# Building a minibinder around an antitoxin's methionine

A methionine sits on a helix of our target, offering a flexible, greasy side chain among acidic neighbours. Beside that helix lie a few strands and loops that complete the site. The target is a HicB-like antitoxin domain-containing protein from Cyanophyceae, and our binder is a 91-residue minibinder.

The target sequence is: MKTFTAIIERDSQTNLYVGYVPGFPGAHSQGETLDELQQNLREVIEMLLEDTEPIFETEFIGTQQIILHSA

The starting binder is: MRIRRLREPRVVSAERLRRIFGYLAKFEASRREGNEVTLYVFAIRRYPSGREKAIGYGILYRILSEDRVEILGLTAEEYTIEEAREIVRRL

Predicted complex (target, then binder):
Amino acid sequence: MKTFTAIIERDSQTNLYVGYVPGFPGAHSQGETLDELQQNLREVIEMLLEDTEPIFETEFIGTQQIILHSA
Amino acid sequence: MRIRRLREPRVVSAERLRRIFGYLAKFEASRREGNEVTLYVFAIRRYPSGREKAIGYGILYRILSEDRVEILGLTAEEYTIEEAREIVRRL
Repeated sequence: MKTFTAIIERDSQTNLYVGYVPGFPGAHSQGETLDELQQNLREVIEMLLEDTEPIFETEFIGTQQIILHSA
Repeated sequence: MRIRRLREPRVVSAERLRRIFGYLAKFEASRREGNEVTLYVFAIRRYPSGREKAIGYGILYRILSEDRVEILGLTAEEYTIEEAREIVRRL
């Protein structure tokens, strides 16, 4: 079993959801719903990999909130 | 860009092909030989930092009917925007 973490954004011009896997060139797609995006990403990733292991250019560590404090 | 053939080709609708690859296509070019099409698509990927790069897809597919295609090969590579423009210009 292989799992991938996708970053998901919503494009303000098209209102589509856009997703990509950090460090994995080509693991990118879009969808009108989150379910469609997930399906499209899965299909792209499956076609790019098939039986091989992914080769990541970077390692995803997580997300972090950066807080700016005002006086 | 050399397109890698899939061990297990996938049948999808022509609409699905466009929805999977086409939203962010900035440039594209295709070549048809018989019922096989080689499609090159460059989509824009915007990182959270605001940087932009092109994701170049090479897609080899066979036309099965008016609305169904069989994806035979897929390769993806990342380019700068300038590199992607040069590749399309050379196609």

Every structure and effect we discuss comes from calculation, and none from experiment.

That methionine is the target's Met47, and at the outset the binder packs against it with Leu6, Arg10, Phe21, Ile71 and Leu74. All replacements are in the binder, and each mutant is made from and compared with the incumbent, the best design so far.

## Tyrosine in place of Arg4, serine in place of Arg19, asparagine in place of Tyr23, tryptophan in place of Arg46

This mutant is predicted to weaken binding greatly. In the incumbent, loop residue Arg4 forms a salt bridge with the target's Glu50, while Arg19, in the first helix, pairs with the target's Glu32 and Glu36. Tyr23, in the following loop, packs on the target's Leu16 and Gln30; strand residue Arg46 has no lasting contact. The mutant has no reliable modelled placement, so its new contacts are unknown.

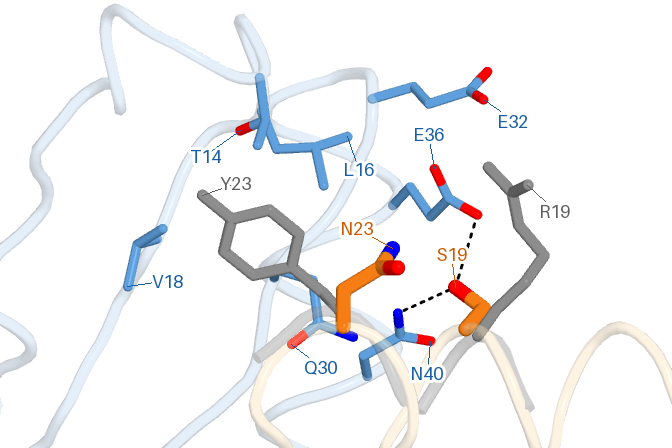
Serine in place of Arg19 and asparagine in place of Tyr23 near the target's Leu16, Gln30 and Glu32, with old side chains gray, new ones orange and target residues blue. In every panel, a dashed line is a polar contact in that particular model; the text follows the consensus of the predictions, so the two can differ.

## Histidine in place of Arg4, isoleucine in place of Arg19, glutamine in place of Tyr23

The predicted effect is strongly negative, again without a trustworthy complex. Histidine is shorter than arginine and mostly neutral, so it may poorly reproduce Arg4's salt bridge and its hydrogen bonds to the backbone of the target's Met47 and Leu48.

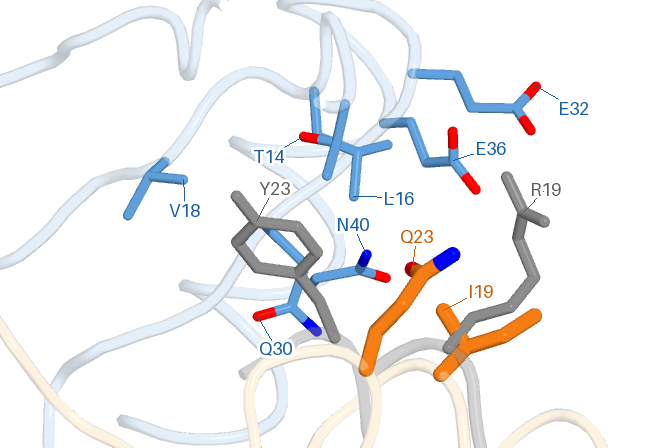
Glutamine in place of Tyr23 and isoleucine in place of Arg19, with the target's Leu16, Gln30 and Glu36.

## Asparagine in place of Arg4, leucine in place of Arg19, asparagine in place of Tyr23

These replacements are expected to hurt badly, and the binder's position is uncertain. Once more, positive charges and an aromatic ring disappear together, so we cannot say which loss matters.

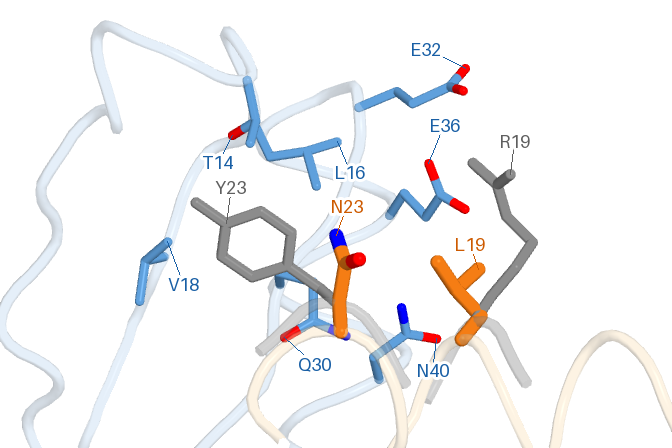
Leucine in place of Arg19 and asparagine in place of Tyr23 beside the target's Leu16, Gln30 and Glu32.

## Leucine in place of Arg4, phenylalanine in place of Tyr23, glutamate in place of Arg46, alanine in place of Tyr57

Predicted binding weakens sharply, and no dependable arrangement emerges. Phenylalanine keeps the ring at position 23, but Arg4 goes again. So does the hydroxyl of Tyr57, a fourth-strand residue that hydrogen-bonds to the backbone of the target's Gly26 and His28.

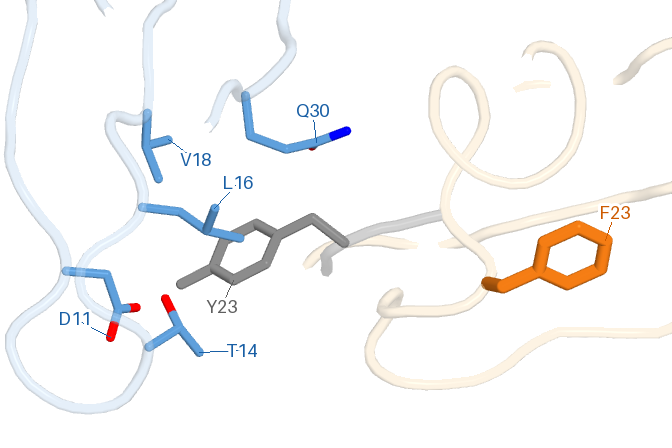
Phenylalanine in place of Tyr23, laid onto the earlier pose, near the target's Leu16, Val18 and Gln30.

## Histidine in place of Tyr57

This replacement is predicted to strengthen binding, and the mutant becomes the incumbent. Histidine keeps the hydrogen bond and packing with the target's Gly26, and trades the hydrogen bond to the target's His28 for packing against it. A smaller polar ring seems to fit this spot better.

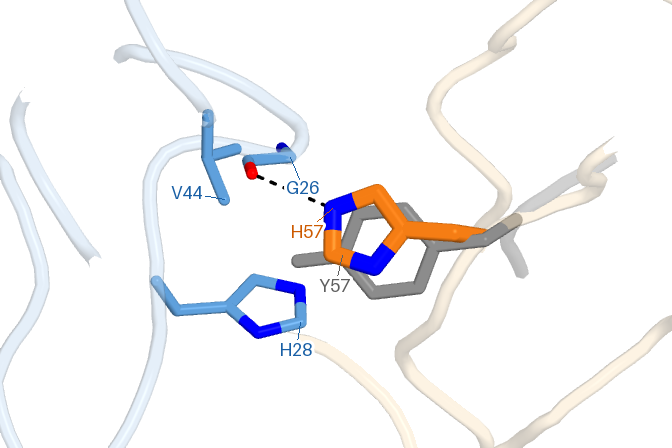
Histidine in place of Tyr57, with the target's Gly26, His28 and Val44.

## Serine in place of Ile20, asparagine in place of Tyr23, threonine in place of Ile55

Here the predicted effect is large and negative, with no credible docking. Ile20, in the first helix, packs on the target's Asn40, and Ile55, in the fourth strand, on the target's His28. Small polar side chains probably leave these surfaces, and those under Tyr23, poorly covered.

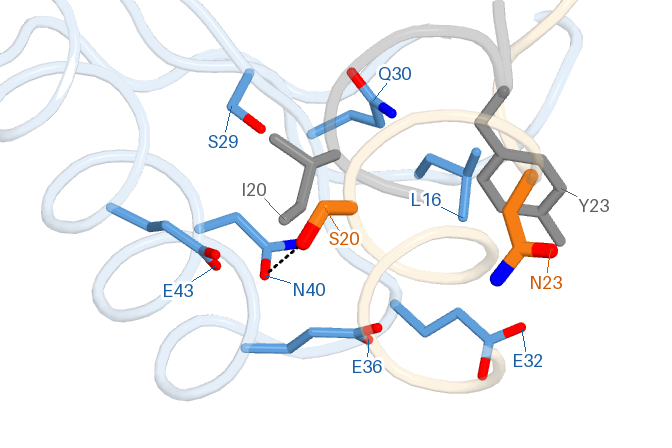
Serine in place of Ile20 and asparagine in place of Tyr23 near the target's Ser29, Gln30 and Asn40.

## Tyrosine in place of Leu6, lysine in place of His57, arginine in place of Ile71

We expect this set to hurt severely. Loop residue Leu6 and fifth-strand Ile71 both rest on the target's Met47. A charge against that methionine could be costly, as could losing the His57 ring, but the mutant's placement is too uncertain to tell.

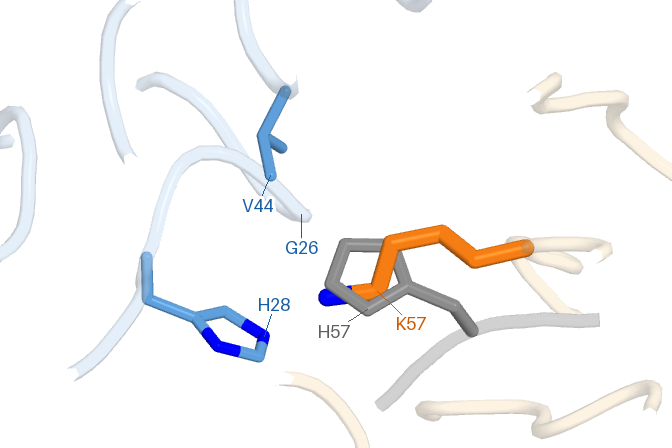
Lysine in place of His57 beside the target's Gly26 and His28.

## Tyrosine in place of Arg10, alanine in place of Arg19, asparagine in place of Tyr23, asparagine in place of His57

The prediction is much weaker binding, with no settled complex. Arg10, in the first strand, both pairs with the target's Glu46 and packs on its Met47. Tyrosine cannot supply that charge, and the other replacements all shrink contacting side chains.

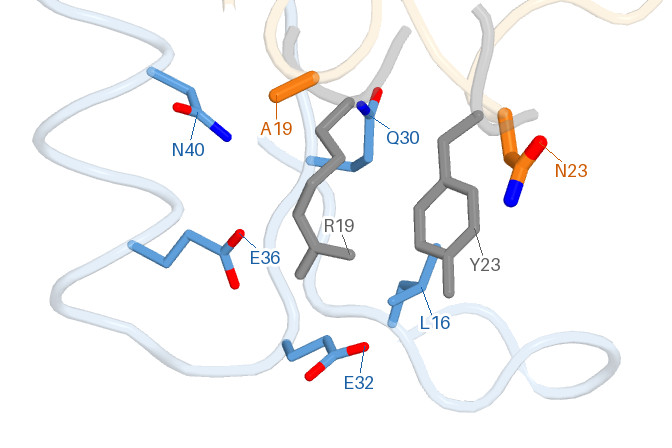
Alanine in place of Arg19 and asparagine in place of Tyr23, with the target's Leu16, Gln30 and Glu32.

## Phenylalanine in place of Val12

Predicted binding is essentially unchanged, so the incumbent stays. Valine, in the first strand, makes no persistent contact, whereas phenylalanine reaches the target's Glu43 and Met47. Notice that added contact need not bring a gain.

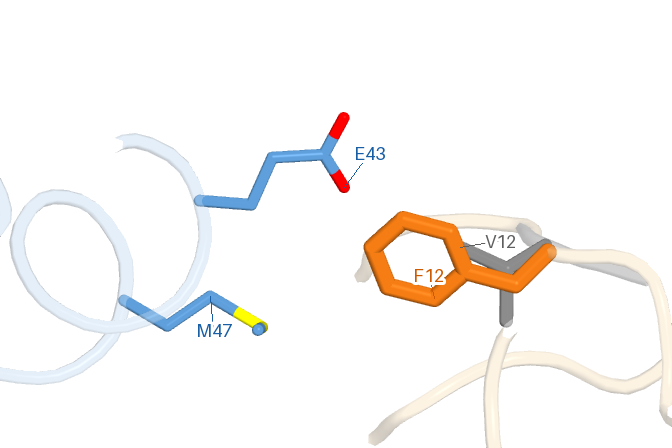
Phenylalanine in place of Val12 near the target's Glu43 and Met47.

## Leucine in place of Arg10, lysine in place of Leu24, lysine in place of Arg45

This mutant is expected to hurt considerably, and it cannot be placed with confidence. In the incumbent, loop residue Leu24 packs on the target's Thr14, and third-strand Arg45 has no stable contact. Losing Arg10's salt bridge or charging position 24 could each contribute.

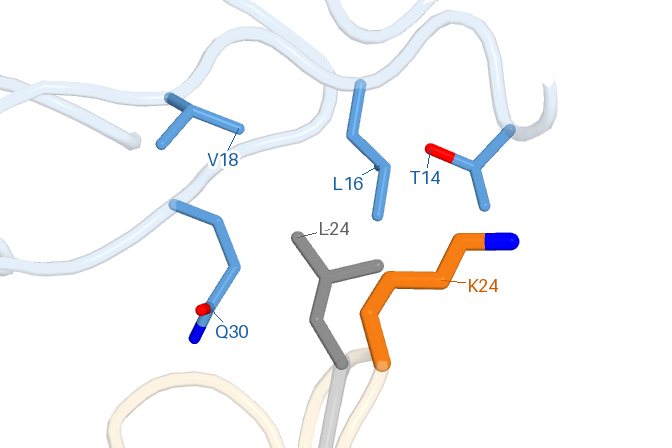
Lysine in place of Leu24, laid onto the earlier pose, near the target's Thr14, Leu16 and Val18.

## Isoleucine in place of Leu6, isoleucine in place of Arg10, phenylalanine in place of Arg16, methionine in place of Ile55

The predicted effect is heavily negative, leaving no clear binding mode. Arg16, in the first helix, hydrogen-bonds to the target's Asn40 and pairs with its Glu43. Removing it along with Arg10 plausibly leaves the acidic helix short of partners.

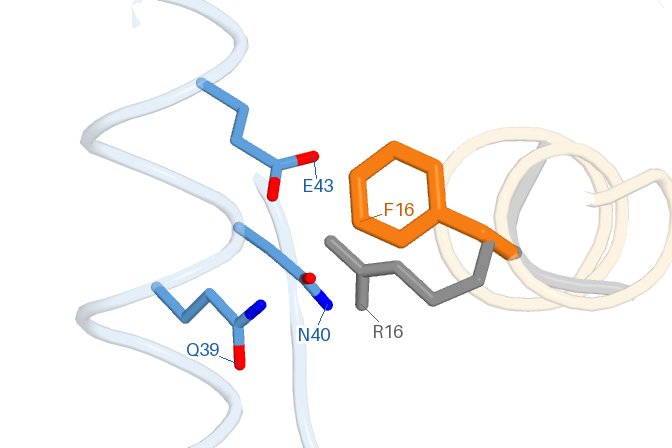
Phenylalanine in place of Arg16, laid onto the earlier pose, with the target's Gln39, Asn40 and Glu43.

## Proline in place of Arg19

On its own, this replacement is predicted to weaken binding drastically, with no reliable complex. Arg19 contributes salt bridges and a backbone hydrogen bond to the target's Gln30. Proline removes the charge, but it also constrains the backbone and lacks an amide hydrogen, so it may distort this part of the helix.

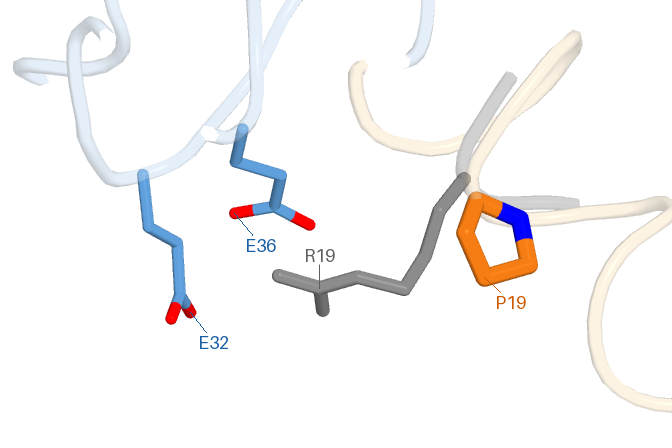
Proline in place of Arg19 beside the target's Glu32 and Glu36.

## Lysine in place of Glu8, phenylalanine in place of Val12, leucine in place of Tyr79

Together these are expected to help, and all pass into the new incumbent. Lys8 keeps its loop's backbone hydrogen bond to the target's Glu50. Phe12 and now Ile20 pack on the target's Glu43, with Phe12 also on its Met47, while fifth-strand position 79 stays out of steady contact.

Phe12 alone made little difference, so the other replacements probably matter. A positive charge near the target's Glu50 and Asp51 is a reasonable explanation, although no new salt bridge appears.

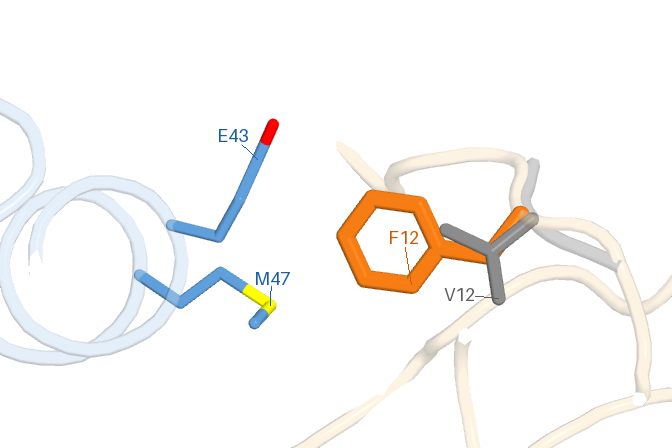
Phenylalanine in place of Val12, shown with the target's Glu43 and Met47.

## Asparagine in place of Arg19, leucine in place of Phe21, arginine in place of Tyr23

Binding is predicted to weaken markedly, and the mutant's position is unresolved. Phe21, in the first helix, covers the target's Val44 and Met47, and Tyr23 by now also hydrogen-bonds to the target's Glu32. Arginine might in principle pair with that glutamate, but the combination sacrifices both rings.

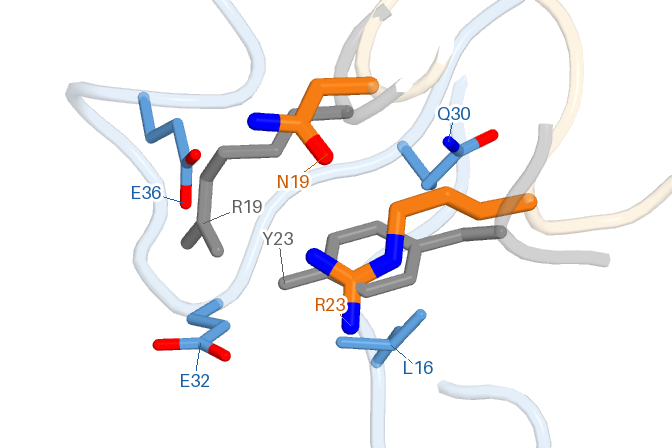
Arginine in place of Tyr23 and asparagine in place of Arg19 near the target's Leu16, Gln30 and Glu32.

## Tyrosine in place of Arg10, valine in place of Ile20, leucine in place of Phe21

The predicted effect is again strongly negative, without a convincing complex. The salt bridge to the target's Glu46 is given up, and the smaller side chains at 20 and 21 may pack too loosely against the target's helix.

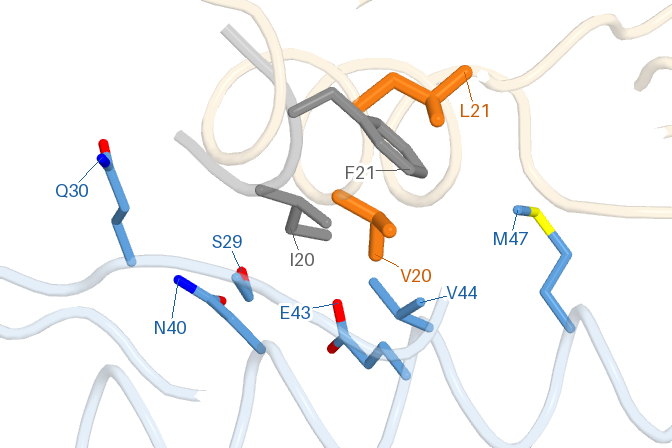
Valine in place of Ile20 and leucine in place of Phe21, with the target's Asn40, Val44 and Met47.

## Tyrosine in place of Leu6, threonine in place of Gly22, serine in place of Gly56

This mutant is expected to hurt a great deal. Tyr6 keeps leucine's packing on the target's Met47 and Glu50, reaches its Asp51, and hydrogen-bonds to the Met47 backbone. Meanwhile, the binder's Arg4 loses its backbone partners and its salt bridge, which suggests that the larger ring displaces it.

Loop residue Thr22 only grazes the target's Gln30, as glycine did, and strand residue Ser56 has no lasting contact. Either could still strain the binder's backbone.

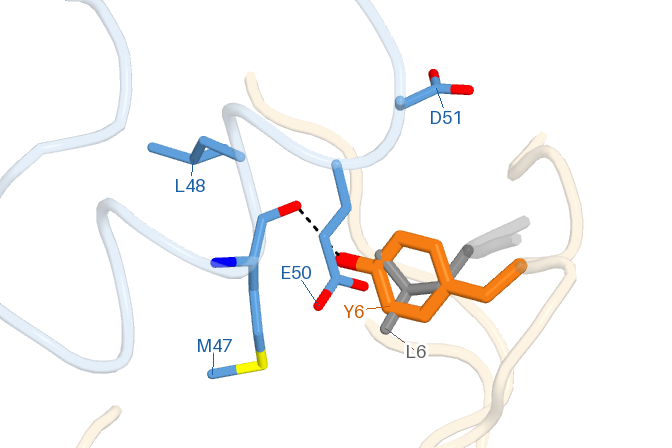
Tyrosine in place of Leu6 near the target's Met47, Leu48, Glu50 and Asp51.

## Tyrosine in place of Arg10, aspartate in place of Ile55, methionine in place of Leu74

We predict a large weakening of binding, with no dependable placement. Leu74, in the fifth strand, packs on the target's Met47 and Leu48. Methionine keeps that greasy character, so losing Arg10 or putting a charge against the target's His28 looks more suspect, though neither is isolated.

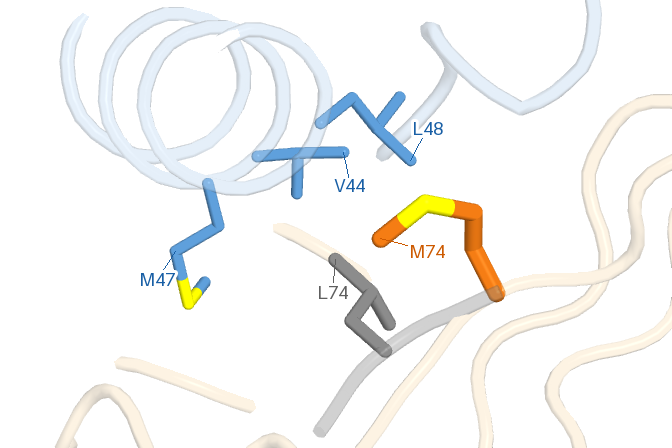
Methionine in place of Leu74, laid onto the earlier pose, with the target's Val44, Met47 and Leu48.

## Methionine in place of Arg19, leucine in place of Ile20, glutamate in place of Lys53, valine in place of Ile81

The predicted effect is positive, and this mutant takes over as incumbent. Met19 gives up the salt bridges but keeps the backbone hydrogen bond to the target's Gln30, and packs on its Leu16, Gln30 and Gly31. Leu20 retains the target's Ser29 and Asn40, lets go of its Gln30 and Glu43, and gains its Val44.

The neighbours shift too. Tyr23 moves from the target's Leu16 onto its Val18, His28 and Ser29, and Phe21 leaves the target's helix. Positions 53, in a strand, and 81, in the second helix, make no steady contact. Repacking plausibly outweighs the lost salt bridges, but the credit belongs to the whole set.

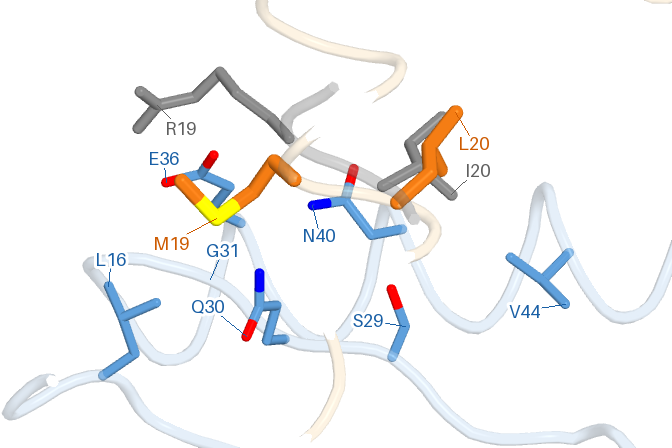
Methionine in place of Arg19 and leucine in place of Ile20, with the target's Leu16, Ser29, Gln30, Gly31 and Val44.

## Phenylalanine in place of Arg7, leucine in place of Met19, phenylalanine in place of Ile55, leucine in place of Ala76

These replacements are predicted to weaken binding substantially. Loop residue Phe7 still touches the target's Glu50 but loses the salt bridge to its Asp51. Leu19 keeps the backbone hydrogen bond without methionine's packing, and Phe12 slips off the target's Glu43. Phe55 gains the target's His28, and fifth-strand Leu76 exchanges the target's Pro25 for its Leu48, apparently without making up the losses.

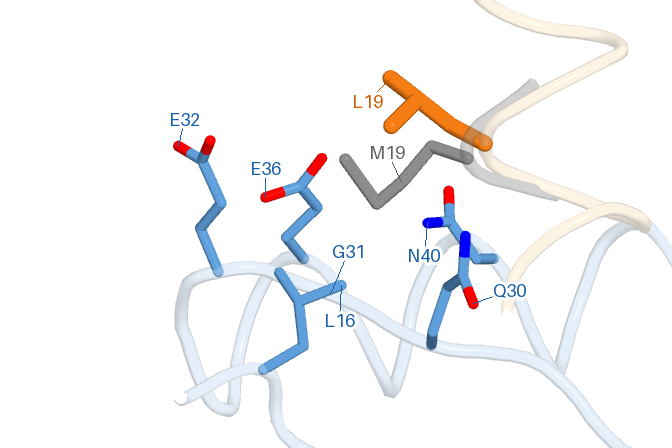
Leucine in place of Met19 near the target's Leu16, Gln30 and Gly31.

## What this target wants

The best design is our remaining incumbent, carrying Lys8, Phe12, Met19, Leu20, Glu53, His57, Leu79 and Val81. It is predicted to bind much more strongly than the start, with a confidently modelled interface.

Its sequence is: MRIRRLRKPRVFSAERLRMLFGYLAKFEASRREGNEVTLYVFAIRRYPSGREEAIGHGILYRILSEDRVEILGLTAEELTVEEAREIVRRL

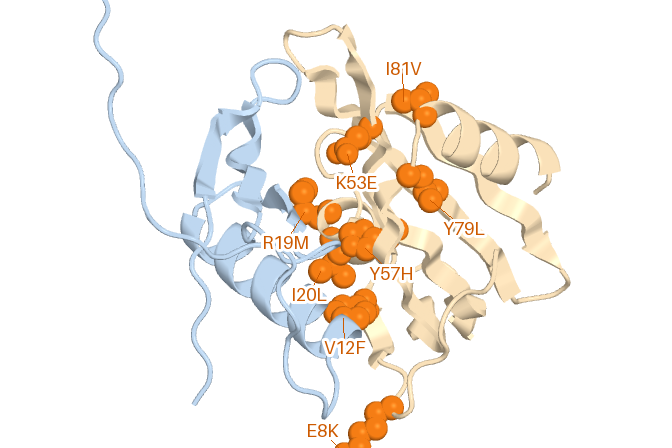
The whole final complex, with the target pale blue, the binder pale orange and side chains that differ from the start as orange spheres.

The predictions favor a hydrophobic cover over the target's Met47, supplied by the binder's Leu6, Phe12, Ile71 and Leu74. Around it they favor arginines at binder positions 4, 7, 10 and 16, facing the target's Glu50, Asp51, Glu46 and Glu43 respectively.

Along the target's strands, they favor backbone hydrogen bonds from binder positions 19 and 20, with a long, flexible side chain at 19 and a sizeable aliphatic one at 20. They also favor keeping Tyr23 and Leu24 for packing, and a small polar ring at 57 beside the target's Gly26 and His28.

They disfavor proline at 19, and combinations that strip the arginines facing the acidic helix and loop, enlarge Leu6, or make the packing residues small or charged. Most of those replacements came in groups, so the pattern is firmer than the verdict on any single position.